The starting design is a nanobody (VHH) that sits against a largely helical patch of a DUF4440 domain-containing protein from Sphingomonadales. All structures and binding effects described here are computed predictions, not measurements.

Target sequence: MGYTGPAEDRLAIRELIEAYADAVTRRDAEDWVACWAEDARWEMPDYPEFPPQTGRENIVNLWVSAMAQYPGIMFQAWPGAIEVEGDRAKVRCWTAEVYDQDGDTVRDRGAYEDECVKVDGRWLFSKRSFRNIHKQKQPRGA

Starting nanobody sequence: DVQLQASGGGSVQAGGSLRLSCVASQNIFNGYSLGWYRQVPGSQRERVALILFQKTKYAGSVEGRFTISRDNAKNSIYLQMNNLKPEDSAVYYCRAVRNRAYWGQGTQVTVSS

Modelled complex:
């Protein structure tokens, strides 16, 4: 468990995670895709209907089609571990999402296993692998 | 670094047309999202048109009237604005994004009734 590597890199990676979450919450495809390296990989193994995607265009196309269903989403994320080694890093990231679906408020808890790369002085996701931990539904207004 | 210079603004009567141009200092090649934004004093910038890879998107208030395009050979993006209305009056900014955003300096569009 821990945070290893230069403080400047760890701060930049925290801000990358926050920029991602901000873009999800605003449902802004341009800002969201800017968080990804050009040949990045996005995986959601617990959701077989969403096969792994490689490359920013494929990643954003899947994301945009999925996000059309979450107009009120709030996405939160924070790193539990950041291990920087040169221009590469590994992150264990926890997530919490709240959105409305079919008359219910849904609260999803999950985790990302992340790989990051520093390109031209900026940290980007080179791989994100999402795992679902718990989904809770509650009638809206309860 | 990419430097963007916007031009083509001016004054027109309602119902008129203008074409905005934005020239980049480097090739605007694969991997950039390209857009036009506008701002009225005292308001936040509003995205008007976007090219994201193979897709275009428009603000509802301009759909059917405005067309965004690019010409990679000329390092340029364009906004064709038809059937202009007084509410389209604003400073228009071009934007190019890959991993960071680059903005043009803006060009004023004024539409009189």
């Amino acid at each position: 468990m821990g945070y290893t590597g230069p403080a400047e890199d760890r701060l930049a990676i925290r801000e990358l995670i926050e920029a991602y979450a901000d873009a999800v919450t605003r449902r802004d495809a341009e800002d969201w895709v800017a968080c990804w390296a050009e040949d990045a990989r996005w995986e959601m193994p617990d959701y077989p209907e969403f096969p792994p995607q490689t490359g920013r265009e494929n990643i954003v196309n899947l994301w945009v089609s999925a996000m059309a269903q979450y107009p009120g989403i709030m996405f939160q994320a924070w790193p539990g571990a950041i291990e920087v080694e040169g221009d590469r890093a590994k992150v264990r990231c926890w997530t919490a999402e709240v959105y409305d679906q079919d008359g219910d408020t849904v609260r999803d808890r999950g985790a990302y296993e992340d790989e990051c790369v520093k390109v031209d002085g900026r940290w980007l996701f080179s791989k994100r692998s999402f795992r679902n931990i718990h989904k809770q539904k509650q009638p809206r207004g309860a | 670094d990419v430097q963007l210079q916007a031009s083509g603004g001016g004054s027109v009567q309602a119902g008129g047309s203008l074409r905005l141009s934005c020239v980049a200092s480097q090739n605007i090649f694969n991997g950039y999202s390209l857009g036009w934004y506008r701002q009225v004093p005292g308001s936040q910038r509003e995205r008007v048109a976007l090219i994201l890879f193979q897709k275009t998107k428009y603000a509802g208030s301009v759909e059917g009237r405005f067309t965004i395009s690019r010409d990679n050979a000329k390092n340029s993006i364009y906004l064709q604005m038809n059937n202009l209305k007084p509410e389209d009056s604003a400073v228009y900014y071009c934007r190019a994004v890959r991993n960071r955003a680059y903005w043009g300096q803006g060009t004023q569009v004024t539409v009189s009734s």

Residues are numbered sequentially along each chain, not by an antibody scheme. The interface centres on the target's Glu30, which accepts hydrogen bonds from the binder's Ser33 and Tyr37, forms salt bridges with its Arg47 and Arg95, and lies against its Leu50 and Val97. The two arginines also reach the target's Asp28 and Asp31, respectively. In CDR2, Leu52 rests on the target's Ala29, and Phe53 on its Arg56, Glu57 and Val60. In CDR3, Arg98 and Arg100 lie near like charges, the target's Arg56 and Arg122. Each design below makes one replacement in the running best, initially this starting nanobody.

The first design, V97R, replaces the CDR3 valine that lies against the target's Glu30. It is predicted to outperform the running best and takes its place. Arg97 forms a salt bridge with the target's Asp31. The binder's Arg95 gives up its own bridge to that residue and Tyr37 loses its hydrogen bond, while Arg98 no longer sits close to the target's Arg56. Added positive charge at an acidic patch, perhaps with less repulsion, probably outweighs the losses.

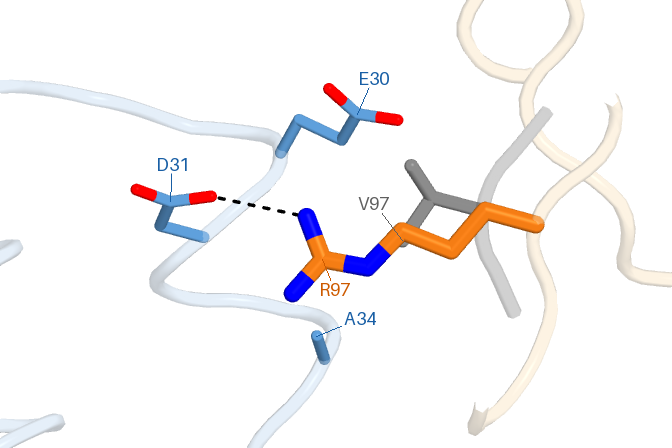
V97R near the target's Glu30, Asp31 and Ala34, with the old side chain gray, the new one orange and target residues blue. Here and below, any dashes link polar atoms that lie close in one sampled model; the text goes by what most predictions agree on, which may be fewer bonds.

R97K exchanges that arginine, paired with the target's Asp31, for lysine. Compared with the running best, it is predicted to reduce affinity, and Arg97 stays. Lysine only grazes the target's Glu30 and Ala34. Charge alone appears insufficient: arginine's longer reach and broad guanidinium group may be needed to form the bridge.

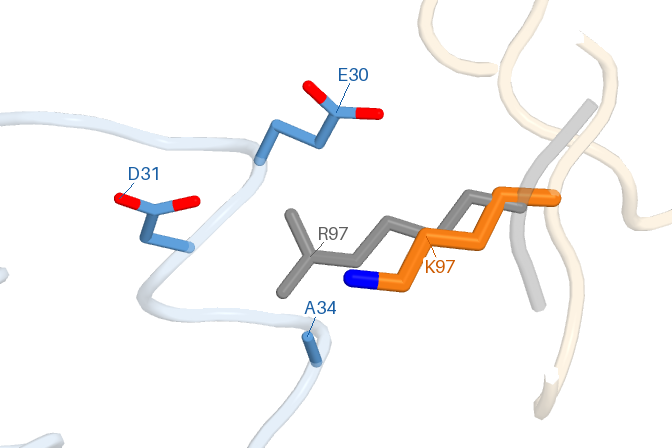
R97K beside the target's Glu30, Asp31 and Ala34.

S33R replaces the CDR1 serine that nestles against the target's Glu30 and hydrogen-bonds to it. The prediction is that binding falls sharply, and the design is dropped. No reliable pose emerges, so its contacts are unknown. Although arginine complements glutamate in charge, it is probably too large for this site.

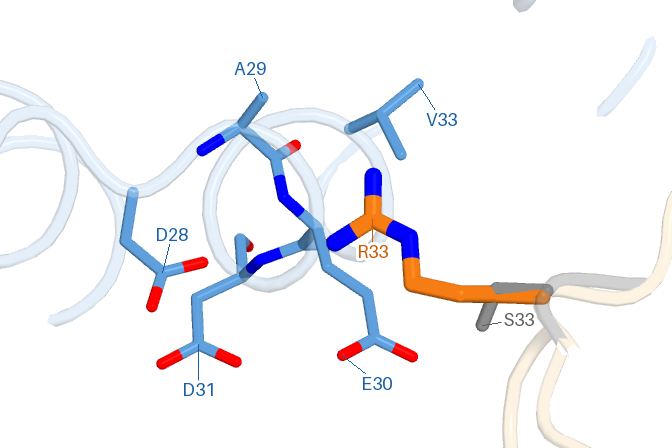
S33R overlaid on the earlier design's pose, with the target's Asp28, Ala29, Glu30, Asp31 and Val33.

F53W enlarges the CDR2 ring that lies across the target's Arg56, Glu57 and Val60. The computed effect is unfavorable for binding, so Phe53 remains. Tryptophan keeps those partners, reaches the target's Val33 and hydrogen-bonds to Glu57. The binder's Gly31 gains a backbone hydrogen bond to the target's Arg56, but Arg98 again approaches that positive charge. The bulkier ring may shift the fit at a cost the added contacts do not repay.

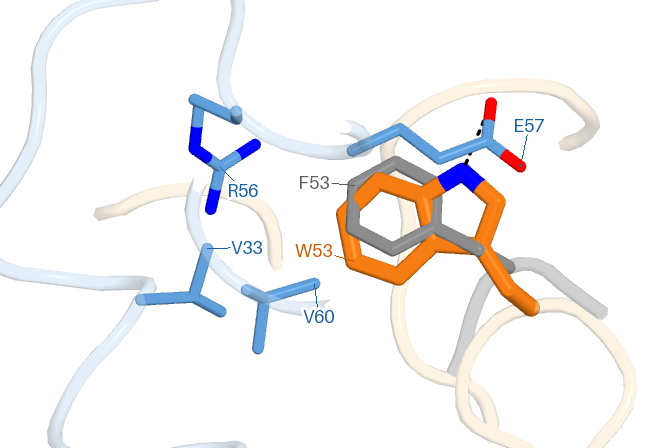
F53W with the target's Val33, Arg56, Glu57 and Val60.

L50K puts lysine in place of the CDR2 leucine that presses on the target's Glu30. Its predicted binding is, in short, much worse, and it is discarded. The complex cannot be modelled with confidence. Leucine probably supplies a close nonpolar fit that a flexible, charged side chain cannot reproduce, even beside an acid.

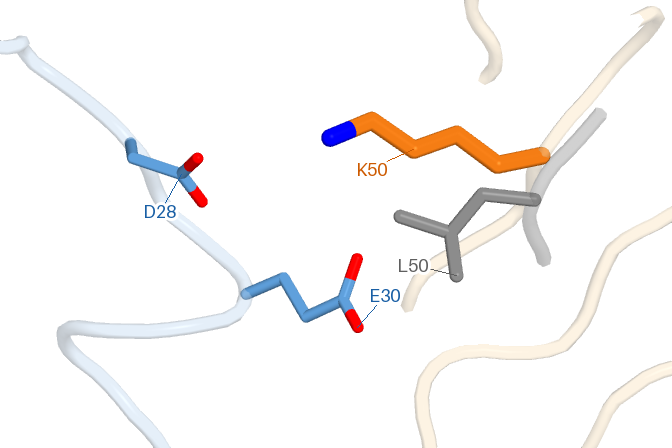
L50K near the target's Asp28 and Glu30.

N99V alters the CDR3 asparagine that, in the running best, contacts the target's Leu124. The replacement has an essentially neutral influence on predicted binding and is not adopted. Valine lies against the target's Arg122 and makes a backbone hydrogen bond to it. One peripheral contact seems to substitute for another.

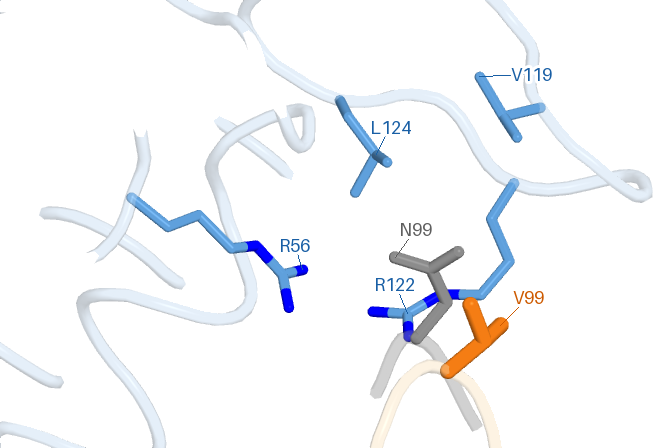
N99V with the target's Arg56, Val119, Arg122 and Leu124.

K55Y replaces a CDR2 lysine that only brushes the target's Asn61. This design is predicted to surpass the running best and is carried forward. Tyr55 settles onto the target's Ala29 and Val64, and the binder's Leu52 gains contact with the target's Val33. The ring probably helps by covering nonpolar surface that lysine left unused.

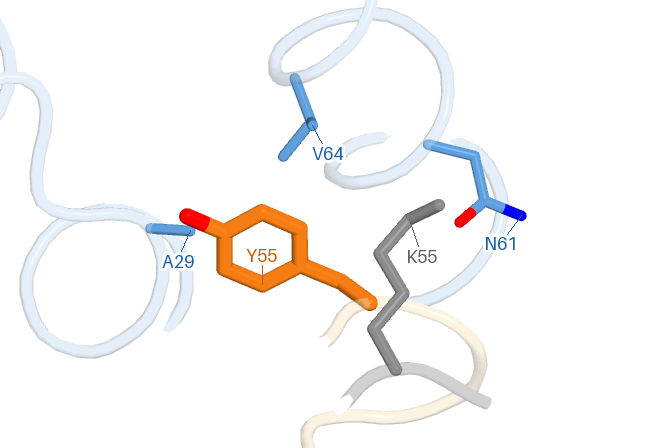
K55Y beside the target's Ala29, Asn61 and Val64.

Q54S shortens the neighbouring glutamine, which has only glancing contact with the target's Glu57. Relative to the running best, it is expected to preserve affinity, and Gln54 is retained. Serine makes similarly faint contact with the target's Asn61, suggesting that neither side chain contributes much.

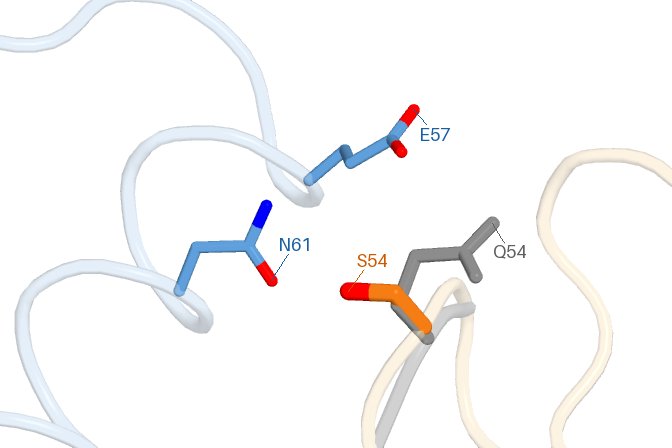
Q54S near the target's Glu57 and Asn61.

L50T substitutes a smaller, polar residue for the leucine against the target's Glu30. Here the predicted binding is far down, and Leu50 stays. Threonine scarcely reaches Glu30. The binder's Tyr55 leaves the target's Ala29 and hydrogen-bonds to Asn61, while its Asn99 contacts the target's Leu124 and the backbone of Ala34. Together with L50K, this suggests that leucine's nonpolar bulk helps seat the interface.

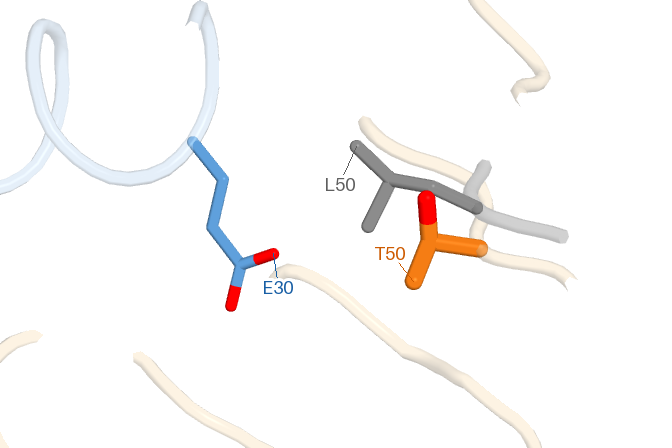
L50T beside the target's Glu30.

R97H replaces the arginine that, in the running best, lies against the target's Glu30 and forms salt bridges with both it and Asp31. The modelled effect is strongly unfavorable for binding, and the design is set aside. Histidine makes only marginal contact with Glu30. Shorter and mostly uncharged at neutral pH, it probably lacks both the reach and the charge that arginine provides.

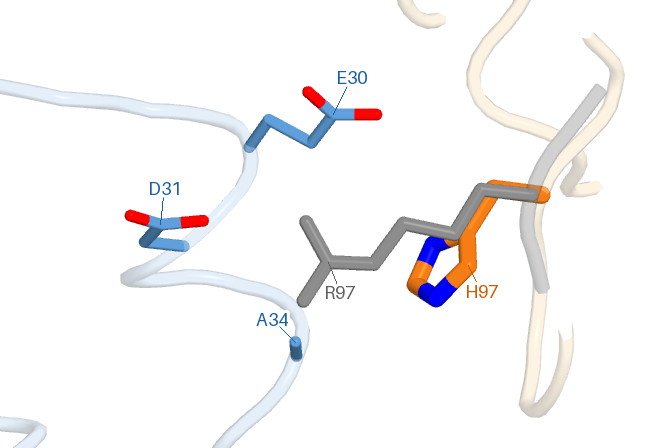
R97H with the target's Glu30, Asp31 and Ala34.

F53H places a smaller, more polar ring where phenylalanine covers the target's Arg56, Glu57 and Val60. The predicted verdict is far worse, so the running best is unchanged. Histidine retains only Glu57. Losing cover over Val60 and the Arg56 side chain is a likely cause.

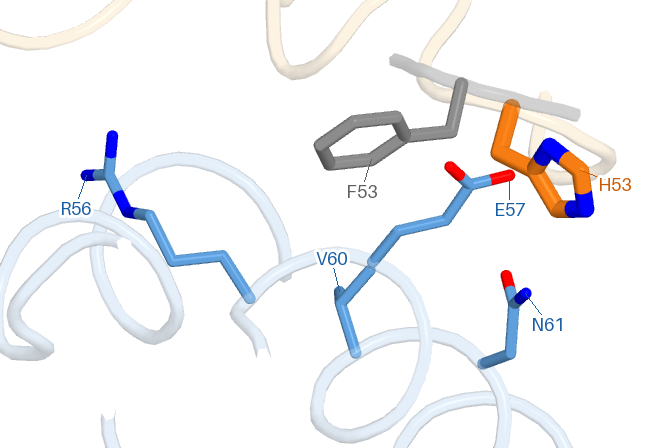
F53H with the target's Arg56, Glu57, Val60 and Asn61.

N30S changes a CDR1 asparagine with no persistent target contact. It leaves predicted binding about where it was and is not kept. Serine also stays clear of the target, consistent with a position outside the interface.

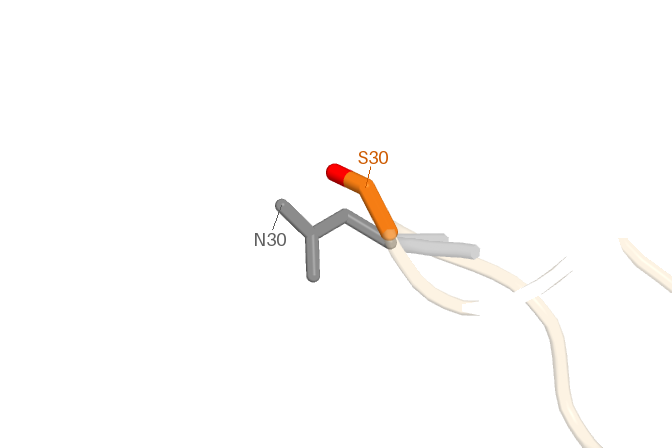
N30S, with no target residue near enough to be drawn.

S33K introduces lysine at the serine that hydrogen-bonds to the target's Glu30. It is predicted to underperform the running best by a wide margin, and Ser33 remains. As with arginine, no dependable pose is found. Both results suggest that there is room here for a small hydrogen-bond donor but not for a long cation.

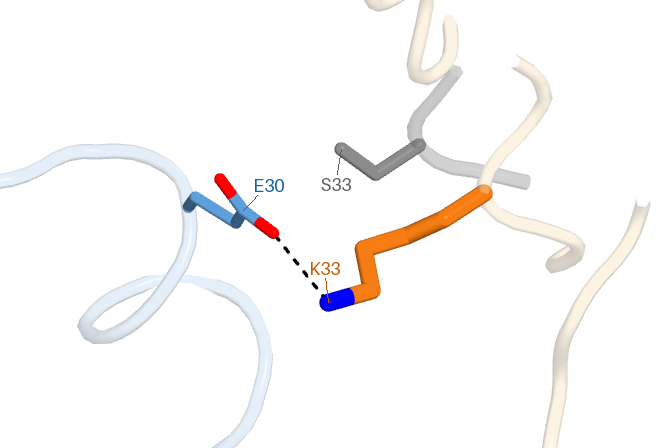
S33K beside the target's Glu30.

F53N exchanges the ring on the target's Arg56, Glu57 and Val60 for a small amide. Compared with the running best, it is predicted to reduce affinity greatly and is rejected. Asparagine contacts the target's Glu57 and Asn61, hydrogen-bonding to the backbone of the former and to the latter. The binder's Leu52 trades the target's Val33 for Val60, and Arg98 nears the target's Arg56. These polar bonds apparently cannot replace broad aromatic packing.

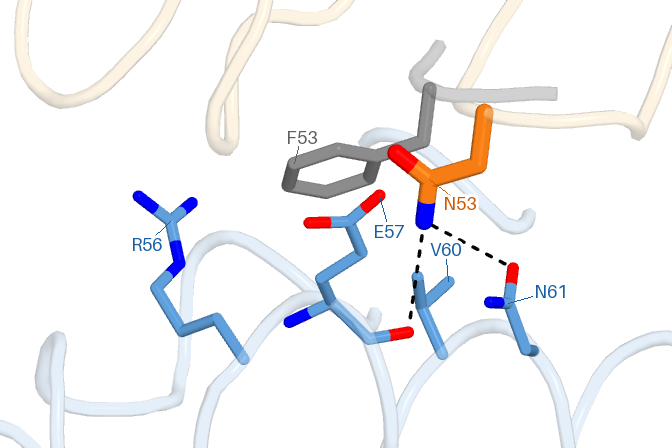
F53N with the target's Arg56, Glu57, Val60 and Asn61.

F53L keeps a hydrophobic residue at the same site on the target's Arg56, Glu57 and Val60, but removes the ring. Binding is computed to drop steeply, and Phe53 is retained. The design has no trustworthy pose. Taken together, the replacements here suggest that the site prefers a flat, nonpolar ring of phenylalanine's size.

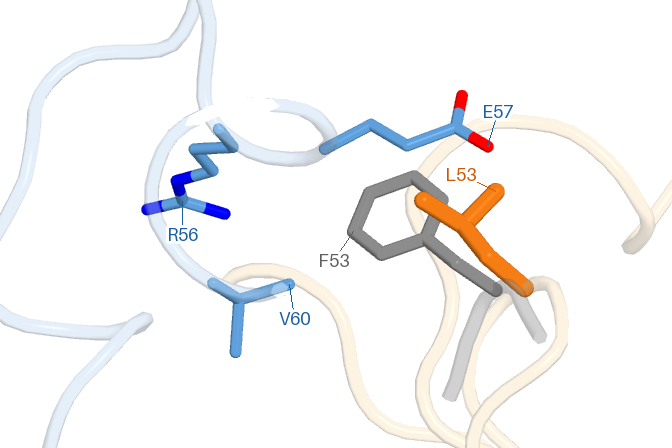
F53L overlaid on the earlier design's pose, with the target's Arg56, Glu57 and Val60.

F29D replaces a CDR1 phenylalanine that makes no lasting contact with the target. The predicted effect is favorable for binding, and this design becomes the running best. Aspartate makes no lasting contact either, so the contacts do not explain the gain. An indirect effect on loop shape or overall charge is possible.

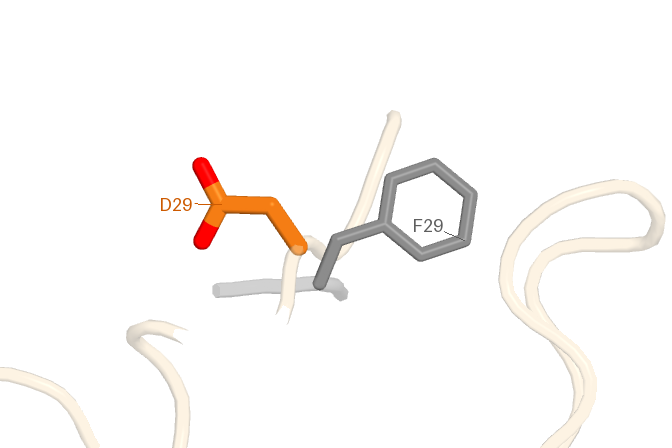
F29D, with no target residue near enough to be drawn.

Y55W enlarges the ring resting on the target's Ala29 and Val64. In a word, predicted binding is worse, and Tyr55 stays. Tryptophan touches the same two residues, so the contacts offer no clear reason. Its extra bulk may simply fit less well.

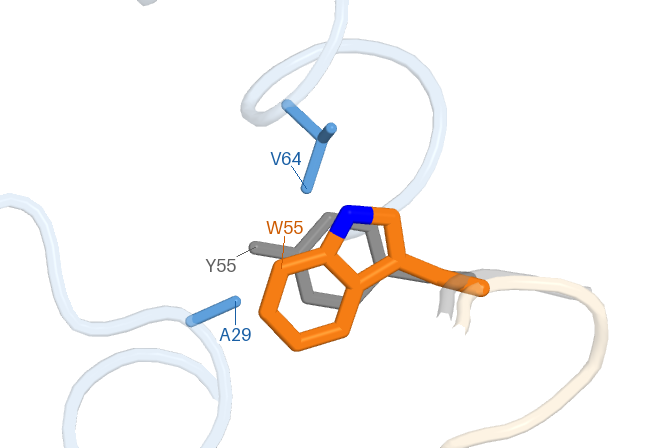
Y55W with the target's Ala29 and Val64.

L52W replaces the CDR2 leucine that lies against the target's Ala29 and Val33. The replacement strongly disfavors predicted binding and is not carried forward. Tryptophan keeps both partners and adds the target's Glu30 and Val60, but the binder's Tyr55 loses Ala29 and hydrogen-bonds to the target's Asn61. The large indole probably crowds the site and displaces its neighbour.

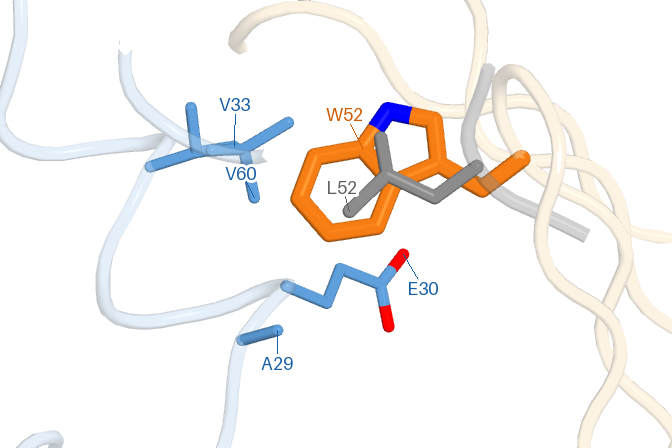
L52W with the target's Ala29, Glu30, Val33 and Val60.

The best design overall is F29D+K55Y+V97R, which is predicted to bind far better than the starting nanobody. Its interface is modelled with confidence and also includes a salt bridge from the binder's Arg98 to the target's Glu38.

Final nanobody sequence: DVQLQASGGGSVQAGGSLRLSCVASQNIDNGYSLGWYRQVPGSQRERVALILFQYTKYAGSVEGRFTISRDNAKNSIYLQMNNLKPEDSAVYYCRARRNRAYWGQGTQVTVSS

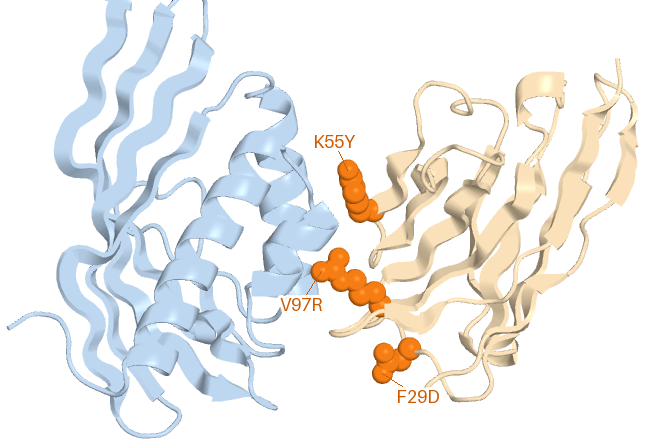
The whole final complex, with the target pale blue, the binder pale orange and side chains that differ from the start as orange spheres.

For this target, the predictions favor a binder that surrounds Glu30 and engages the neighbouring Asp28 and Asp31 with arginines. On the binder, Arg47 and Arg95 do this throughout, though neither is tested by replacement, and position 97 prefers arginine to valine, lysine or histidine. Closely fitted residues complete the site: a small hydrogen-bonding serine at 33 and a nonpolar leucine at 50.

The adjoining target surface, formed by Ala29, Val33, Arg56, Glu57, Val60 and Val64, favors hydrophobic and aromatic side chains of particular sizes: leucine at binder position 52, phenylalanine at 53 and tyrosine at 55. Aspartate is favored over phenylalanine at binder position 29 for reasons that remain unclear, while positions 30, 54 and 99 tolerate the replacements tried. The predictions argue against long cations at 33, lysine or threonine at 50, smaller or nonaromatic residues at 53, and tryptophan at 52, 53 or 55, even where it adds contacts.